Interviewer: The target is a nucleotidyltransferase family protein from Desulfonatronum: MIEATTIDPATMQRYRETAKRRFDALARQRDERRTKAWEVAHAAGELLRRRFHARMVWVFGSLLQDGLFHDHSDVDVAALGLRQEDILKAVAAVTSLDSDISVDLVIFEDAPKSLRQIIQAEGRPV

The starting nanobody, numbered sequentially, is: QVQLVESGGGLVQVGGSLRLSCVVSGSDFEYRPIGWYRQAPGKRREMVADIGIFDDTNYAGSVKGRFTISRDNAKKTSYLQMNNVKPEDTGVYYCRLGGYESYWGQGTQVTVSS

Computed backbone of the complex, before any changes:
Amino acid sequence: MIEATTIDPATMQRYRETAKRRFDALARQRDERRTKAWEVAHAAGELLRRRFHARMVWVFGSLLQDGLFHDHSDVDVAALGLRQEDILKAVAAVTSLDSDISVDLVIFEDAPKSLRQIIQAEGRPV
Amino acid sequence: QVQLVESGGGLVQVGGSLRLSCVVSGSDFEYRPIGWYRQAPGKRREMVADIGIFDDTNYAGSVKGRFTISRDNAKKTSYLQMNNVKPEDTGVYYCRLGGYESYWGQGTQVTVSS
């Protein structure tokens, strides 16, 4: 006999409390990763300017937008003024900054016009 | 402190020409896009033209072929050359220094008379 189950109010409240705690924990984990991503972005900016002499470095893309930076998101960085002979070394250096957070380096001079416009309009200097 | 000062506005006859200037101080001008916007009475402020750090330009359809935006990084100045002006070009013209944070000038009045 399958009884029609009426969940008592106390059991129902425990379900809601458990769901809230799980939601809050996932939100904290996402916030912590976002904070680390910003640390990596700033390190990339410093590295590109000091070691590779970039004239400007921007962060753009999902890191700048609340709620759009996910567990598999890259940190999008653009650099202006890298020498052609240094590009591969610069890419290798920024991708080695963190084992979890990936950096996607865009060479500003080589980017499509539409992407250059987005970077200039929305990118945050680092 | 970043400051933008527009100049060159005034009265101009239909079909005439006018050159606006925007001098920028207190910023890394050469690494920011700069643009011109205008606002007619009772209307929203609208984009007229902008120019990027790689000198890529964009124009509103209503001014294409008549207006030219340029920049001089040494003087930290943007220019808007307005040719063949029309009555609908009347308004207050503002320059904007763009980027993650943007800055506006106080505006210069352009009045096109017939």

Designer: All structures and effects on binding here are computational estimates, with no experimental test behind them.

Interviewer: How does the first round, Y31R in CDR1, fare?

Designer: It scores far below the starting design. Y31 rests against the target's R55, M56 and L80, but with arginine there is no reliable binding pose. A positive charge beside R55 may be the problem.

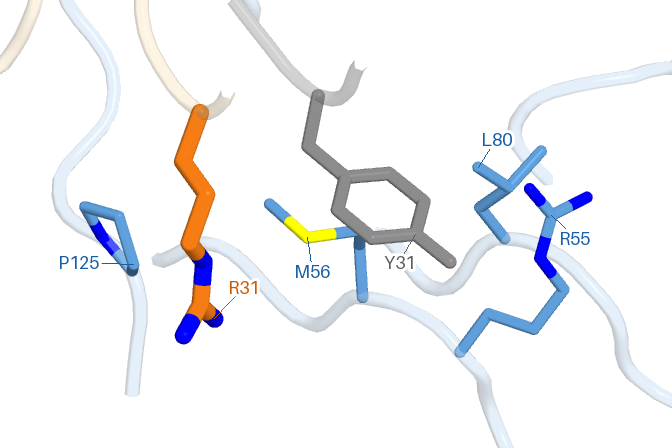
Y31R near target R55, M56, L80 and P125, with the old side chain gray, the new one orange and target residues blue. Here and below, any dashes link polar atoms that lie close in one sampled model; the text goes by what most predictions agree on, which may be fewer bonds.

Interviewer: What about T57W in CDR2?

Designer: It outperforms the start in silico and becomes the current lead. Threonine only grazes target K113, and tryptophan grazes K113 and Q117, too little to explain the gain. Binder F54 also picks up target F108, so the effect may be indirect.

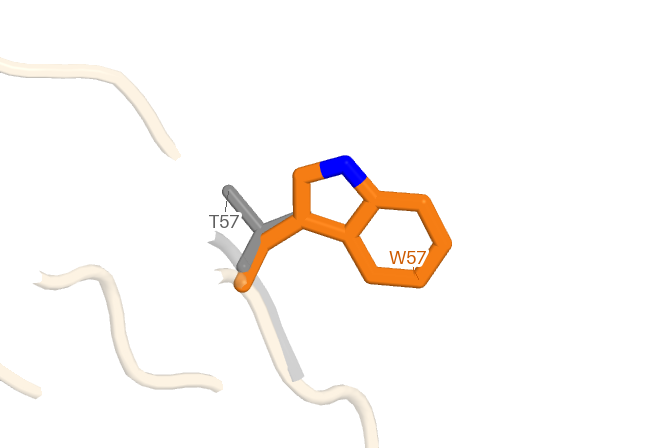
T57W, with no target residue close enough to be drawn.

Interviewer: And W57T+E101D, in CDR2 and CDR3?

Designer: The pair scores below the current lead, so W57 stays. The restored threonine hydrogen-bonds through backbone to target K113, while neither acid at 101 keeps steady contact with the target. Undoing the previous gain could account for the drop, but E101D may contribute.

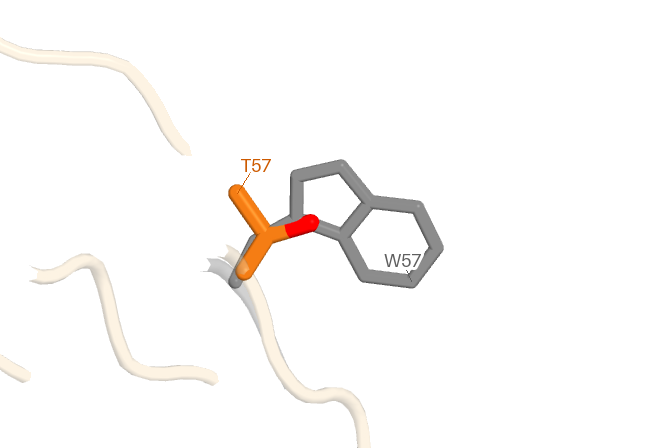
W57T, with no target residue near enough to show.

Interviewer: What does Y100R do in CDR3?

Designer: It underperforms in silico. Tyrosine lies against target G123 and R124. Arginine touches L64 and R124 and forms hydrogen bonds with the backbone of A121 and E122. Those bonds apparently do not make up for replacing a ring with a positive charge beside R124.

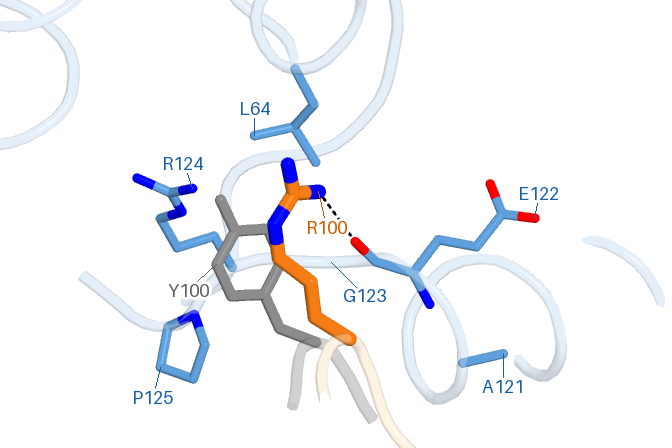
Y100R beside target L64 and A121 through P125.

Interviewer: And Y100F at the same position?

Designer: It scores about level with the current lead, which keeps Y100. Phenylalanine preserves the contacts with target G123 and R124 and adds L64, suggesting that the ring matters more than the hydroxyl.

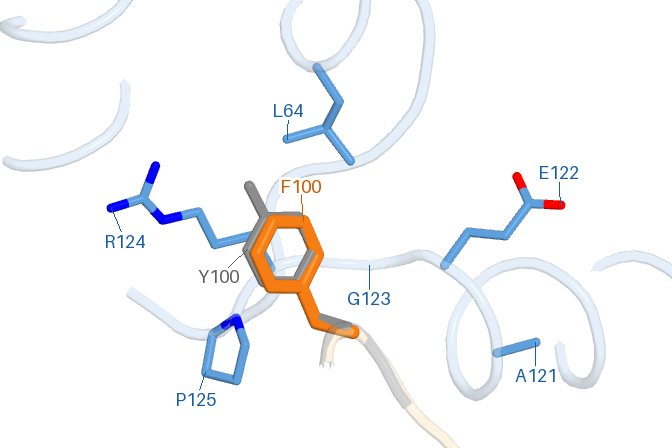
Y100F with target L64, G123, R124 and neighboring residues.

Interviewer: Next door, what happens with G99W?

Designer: That scores far below the current lead. Glycine just brushes target Q120 and A121, and tryptophan leaves the complex without a dependable pose. There may be no room for a large side chain, or the loop may need glycine's flexibility.

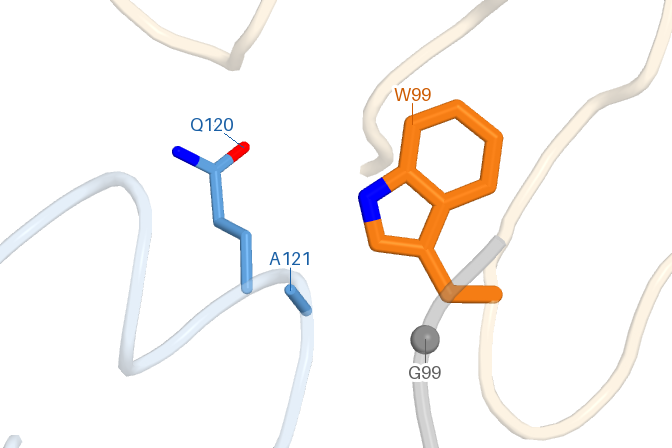
G99W next to target Q120 and A121.

Interviewer: How about G99H+Y100N?

Designer: In silico, it underperforms by a wide margin, and no convincing pose emerges. It adds bulk near target Q120 and A121 while removing the ring that lies on G123 and R124. Either could be responsible.

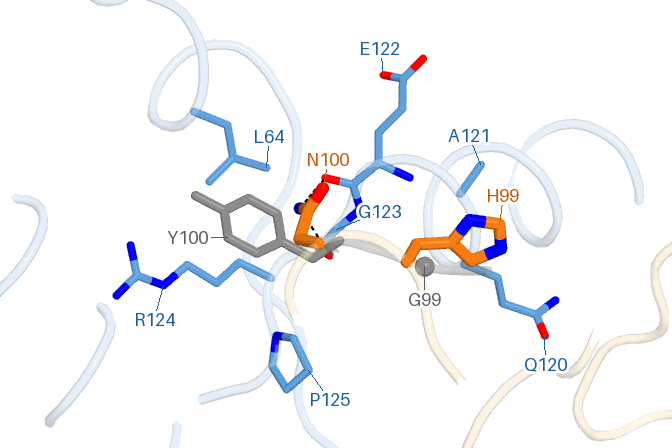
G99H+Y100N near target L64 and Q120 through P125.

Interviewer: What comes of F54W+Y100W, across CDR2 and CDR3?

Designer: The result is far below the current lead. Binder W54 keeps target E109 and R116 but loses F108. Binder W100 trades G123 for L64 and P125, retaining R124. The larger rings may fit poorly, though their effects cannot be separated.

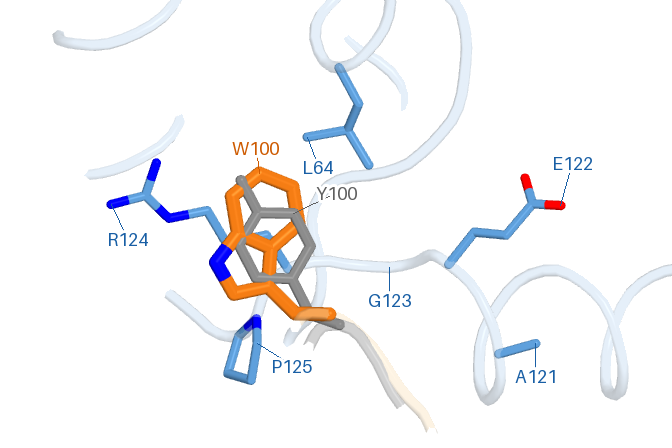
Y100W beside target L64, G123, R124 and P125.

Interviewer: And D56S+N58K, both in CDR2?

Designer: They underperform heavily in silico, yielding no trustworthy pose. In the current lead, D56 rests on target K113 and forms a salt bridge with R116, while N58 lightly touches Q117. Removing an acid and adding a lysine plausibly clashes with this positively charged helix.

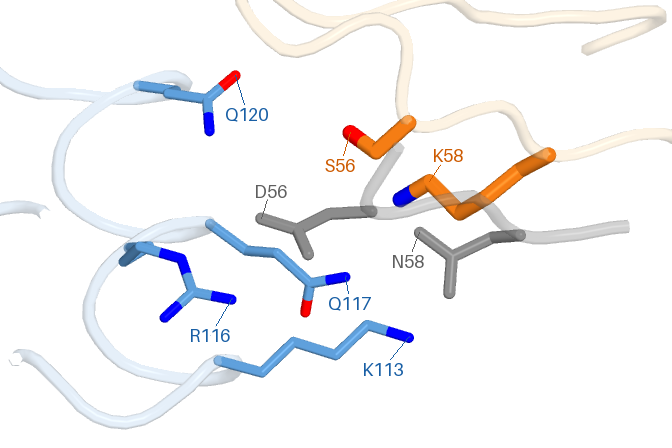
D56S+N58K facing target K113, R116, Q117 and Q120.

Interviewer: Where does P33D+D56E, in CDR1 and CDR2, land?

Designer: It scores below the current lead. Glutamate keeps the contact with target K113 and the bridge to R116, and D33 adds A121 to proline's contact with Q120. Binder G99 and Y100 gain backbone hydrogen bonds to A121 and E122, and Y100 reaches L64, but binder I53 loses target W58. That lost packing may outweigh the new bonds, though neither change is isolated.

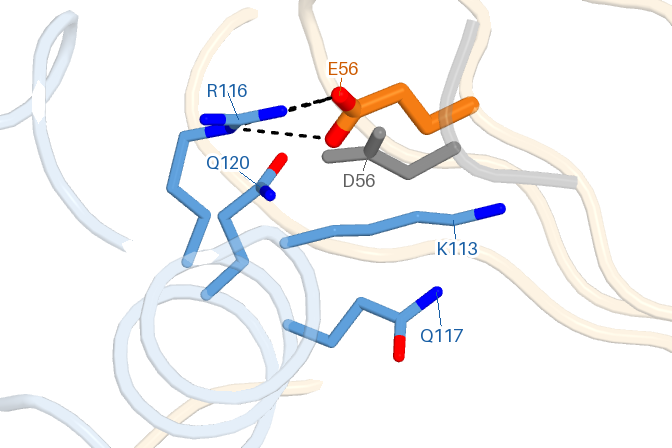
D56E alongside target K113, R116, Q117 and Q120.

Interviewer: Back in CDR3, what about Y100K?

Designer: Lysine scores far below tyrosine. The packing on target G123 and R124 gives way to an uncertain pose. As with arginine, a flexible positive side chain seems a poor substitute for the ring.

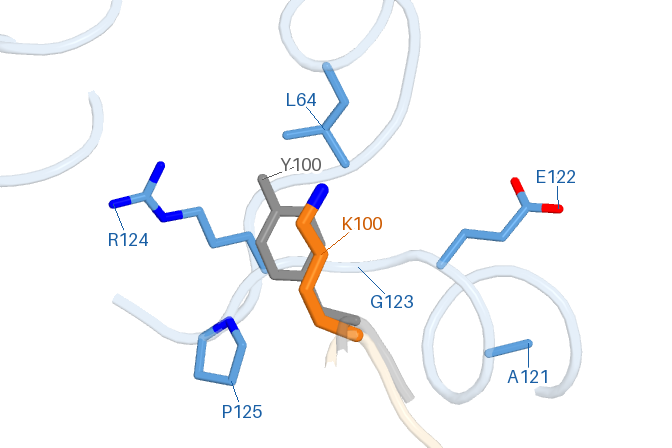
Y100K near target L64 and A121 through P125.

Interviewer: How does I53L+D56N in CDR2 compare?

Designer: It underperforms sharply in silico, with no credible pose. Binder I53 normally nestles against target W58, F108 and Q120, with a backbone hydrogen bond to Q120. Leucine branches differently, and asparagine lacks the charge that pairs with target R116. Both look conservative, yet either could disrupt the fit.

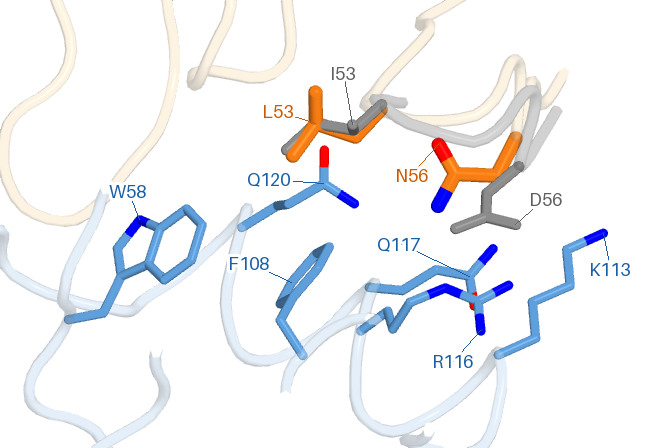
I53L+D56N among target W58, F108, K113, R116, Q117 and Q120.

Interviewer: What happens with Y31L+R32Y in CDR1?

Designer: This pair scores above the current lead and replaces it. Leucine keeps target R55 and M56 but gives up L80. Y32 settles on M56, whereas R32 has no steady contact. Binder E30 gains a salt bridge to R55, and I53 gains L80 while losing W58. Better coverage of the methionine and less positive charge near R55 may both help, so the credit belongs to the pair.

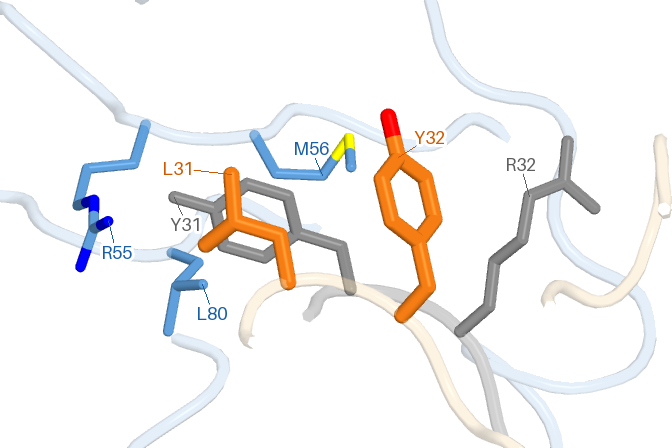
Y31L+R32Y beside target R55, M56 and L80.

Interviewer: And F54L in CDR2?

Designer: It outperforms that design in silico and is carried forward. Phenylalanine by now touches target L80, F108, E109 and R116, and leucine keeps all but L80. Binder I53 regains target W58, and binder N58 hydrogen-bonds to Q117. A smaller hydrophobic side chain may let the loop seat better.

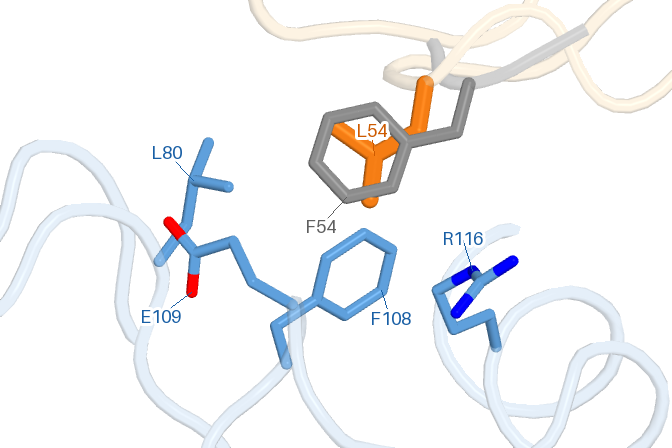
F54L with target L80, F108, E109 and R116.

Interviewer: What does L31F+L54K give?

Designer: It scores far below the current lead. F31 extends leucine's contact with target R55 to M56 and L80. K54 keeps F108 and R116 but loses E109, and puts its positive charge close to R116. The binder's E30 bridge to R55 and I53 contact with L80 also vanish. Repulsion is a plausible cause, but F31 may share the blame.

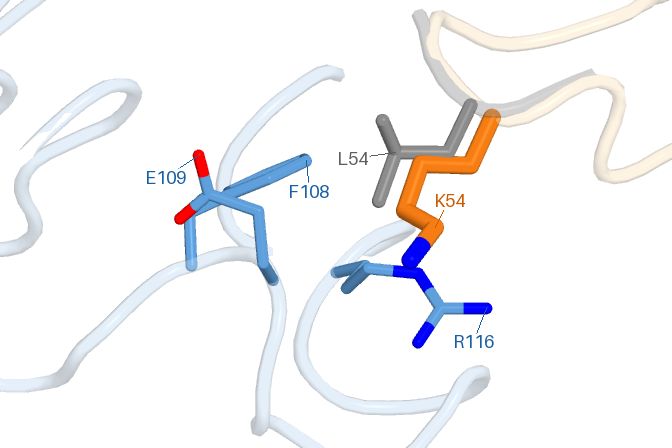
L54K near target F108, E109 and R116.

Interviewer: And Y32F+D56Q, in CDR1 and CDR2?

Designer: The combination underperforms greatly in silico. F32 still lies on target M56 and Q56 on K113, but the salt bridge to R116 becomes a hydrogen bond, and binder I53 loses target L80. I suspect the missing charge, although tyrosine's hydroxyl is removed too.

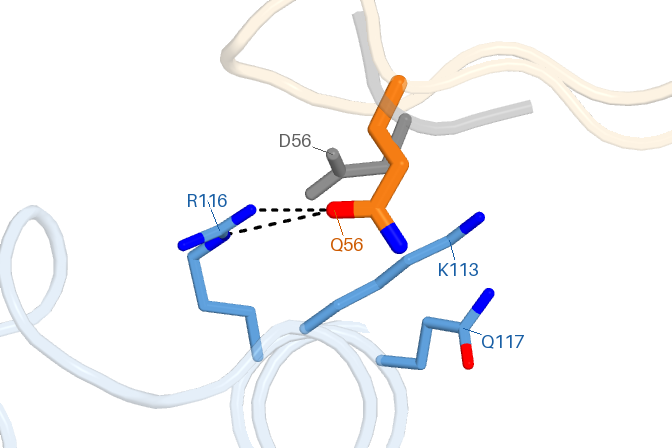
D56Q facing target K113, R116 and Q117.

Interviewer: Which design comes out best overall?

Designer: The one carrying Y31L+R32Y+F54L+T57W. It scores far above the start, with a confidently predicted interface.

Its sequence is: QVQLVESGGGLVQVGGSLRLSCVVSGSDFELYPIGWYRQAPGKRREMVADIGILDDWNYAGSVKGRFTISRDNAKKTSYLQMNNVKPEDTGVYYCRLGGYESYWGQGTQVTVSS

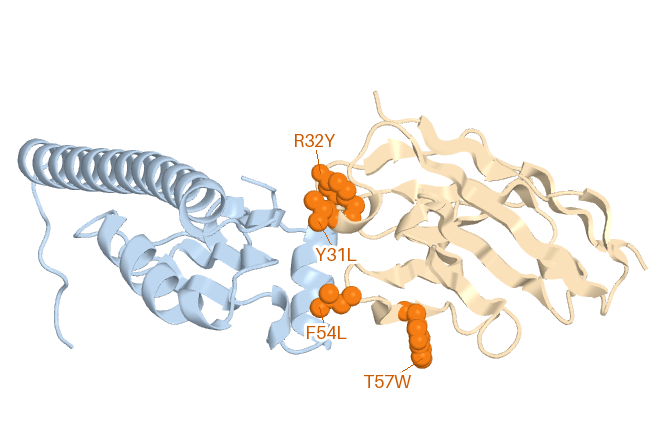
The final complex, with the target pale blue, the binder pale orange and side chains that differ from the start as orange spheres.

Interviewer: What does this target want from a binder?

Designer: The predictions favor a hydrophobic center in CDR2, with I53 against target W58, L80, F108 and Q120, and leucine at 54 against F108, E109 and R116. Acids meet the target's arginines, E30 pairing with R55 and D56 with R116, while binder N58 hydrogen-bonds to Q117. Tryptophan is favored at 57, for unclear reasons.

In CDR1, they favor L31 on target R55 together with Y32 on M56, keeping P33 on Q120. In CDR3, they favor glycine at 99 and tyrosine or phenylalanine at 100, over target G123 and R124.

They argue against positive charge at binder positions 31 and 100 and bulk at 99. Lysine at 54 and neutral residues at 56 also look risky, though these appear only alongside other changes.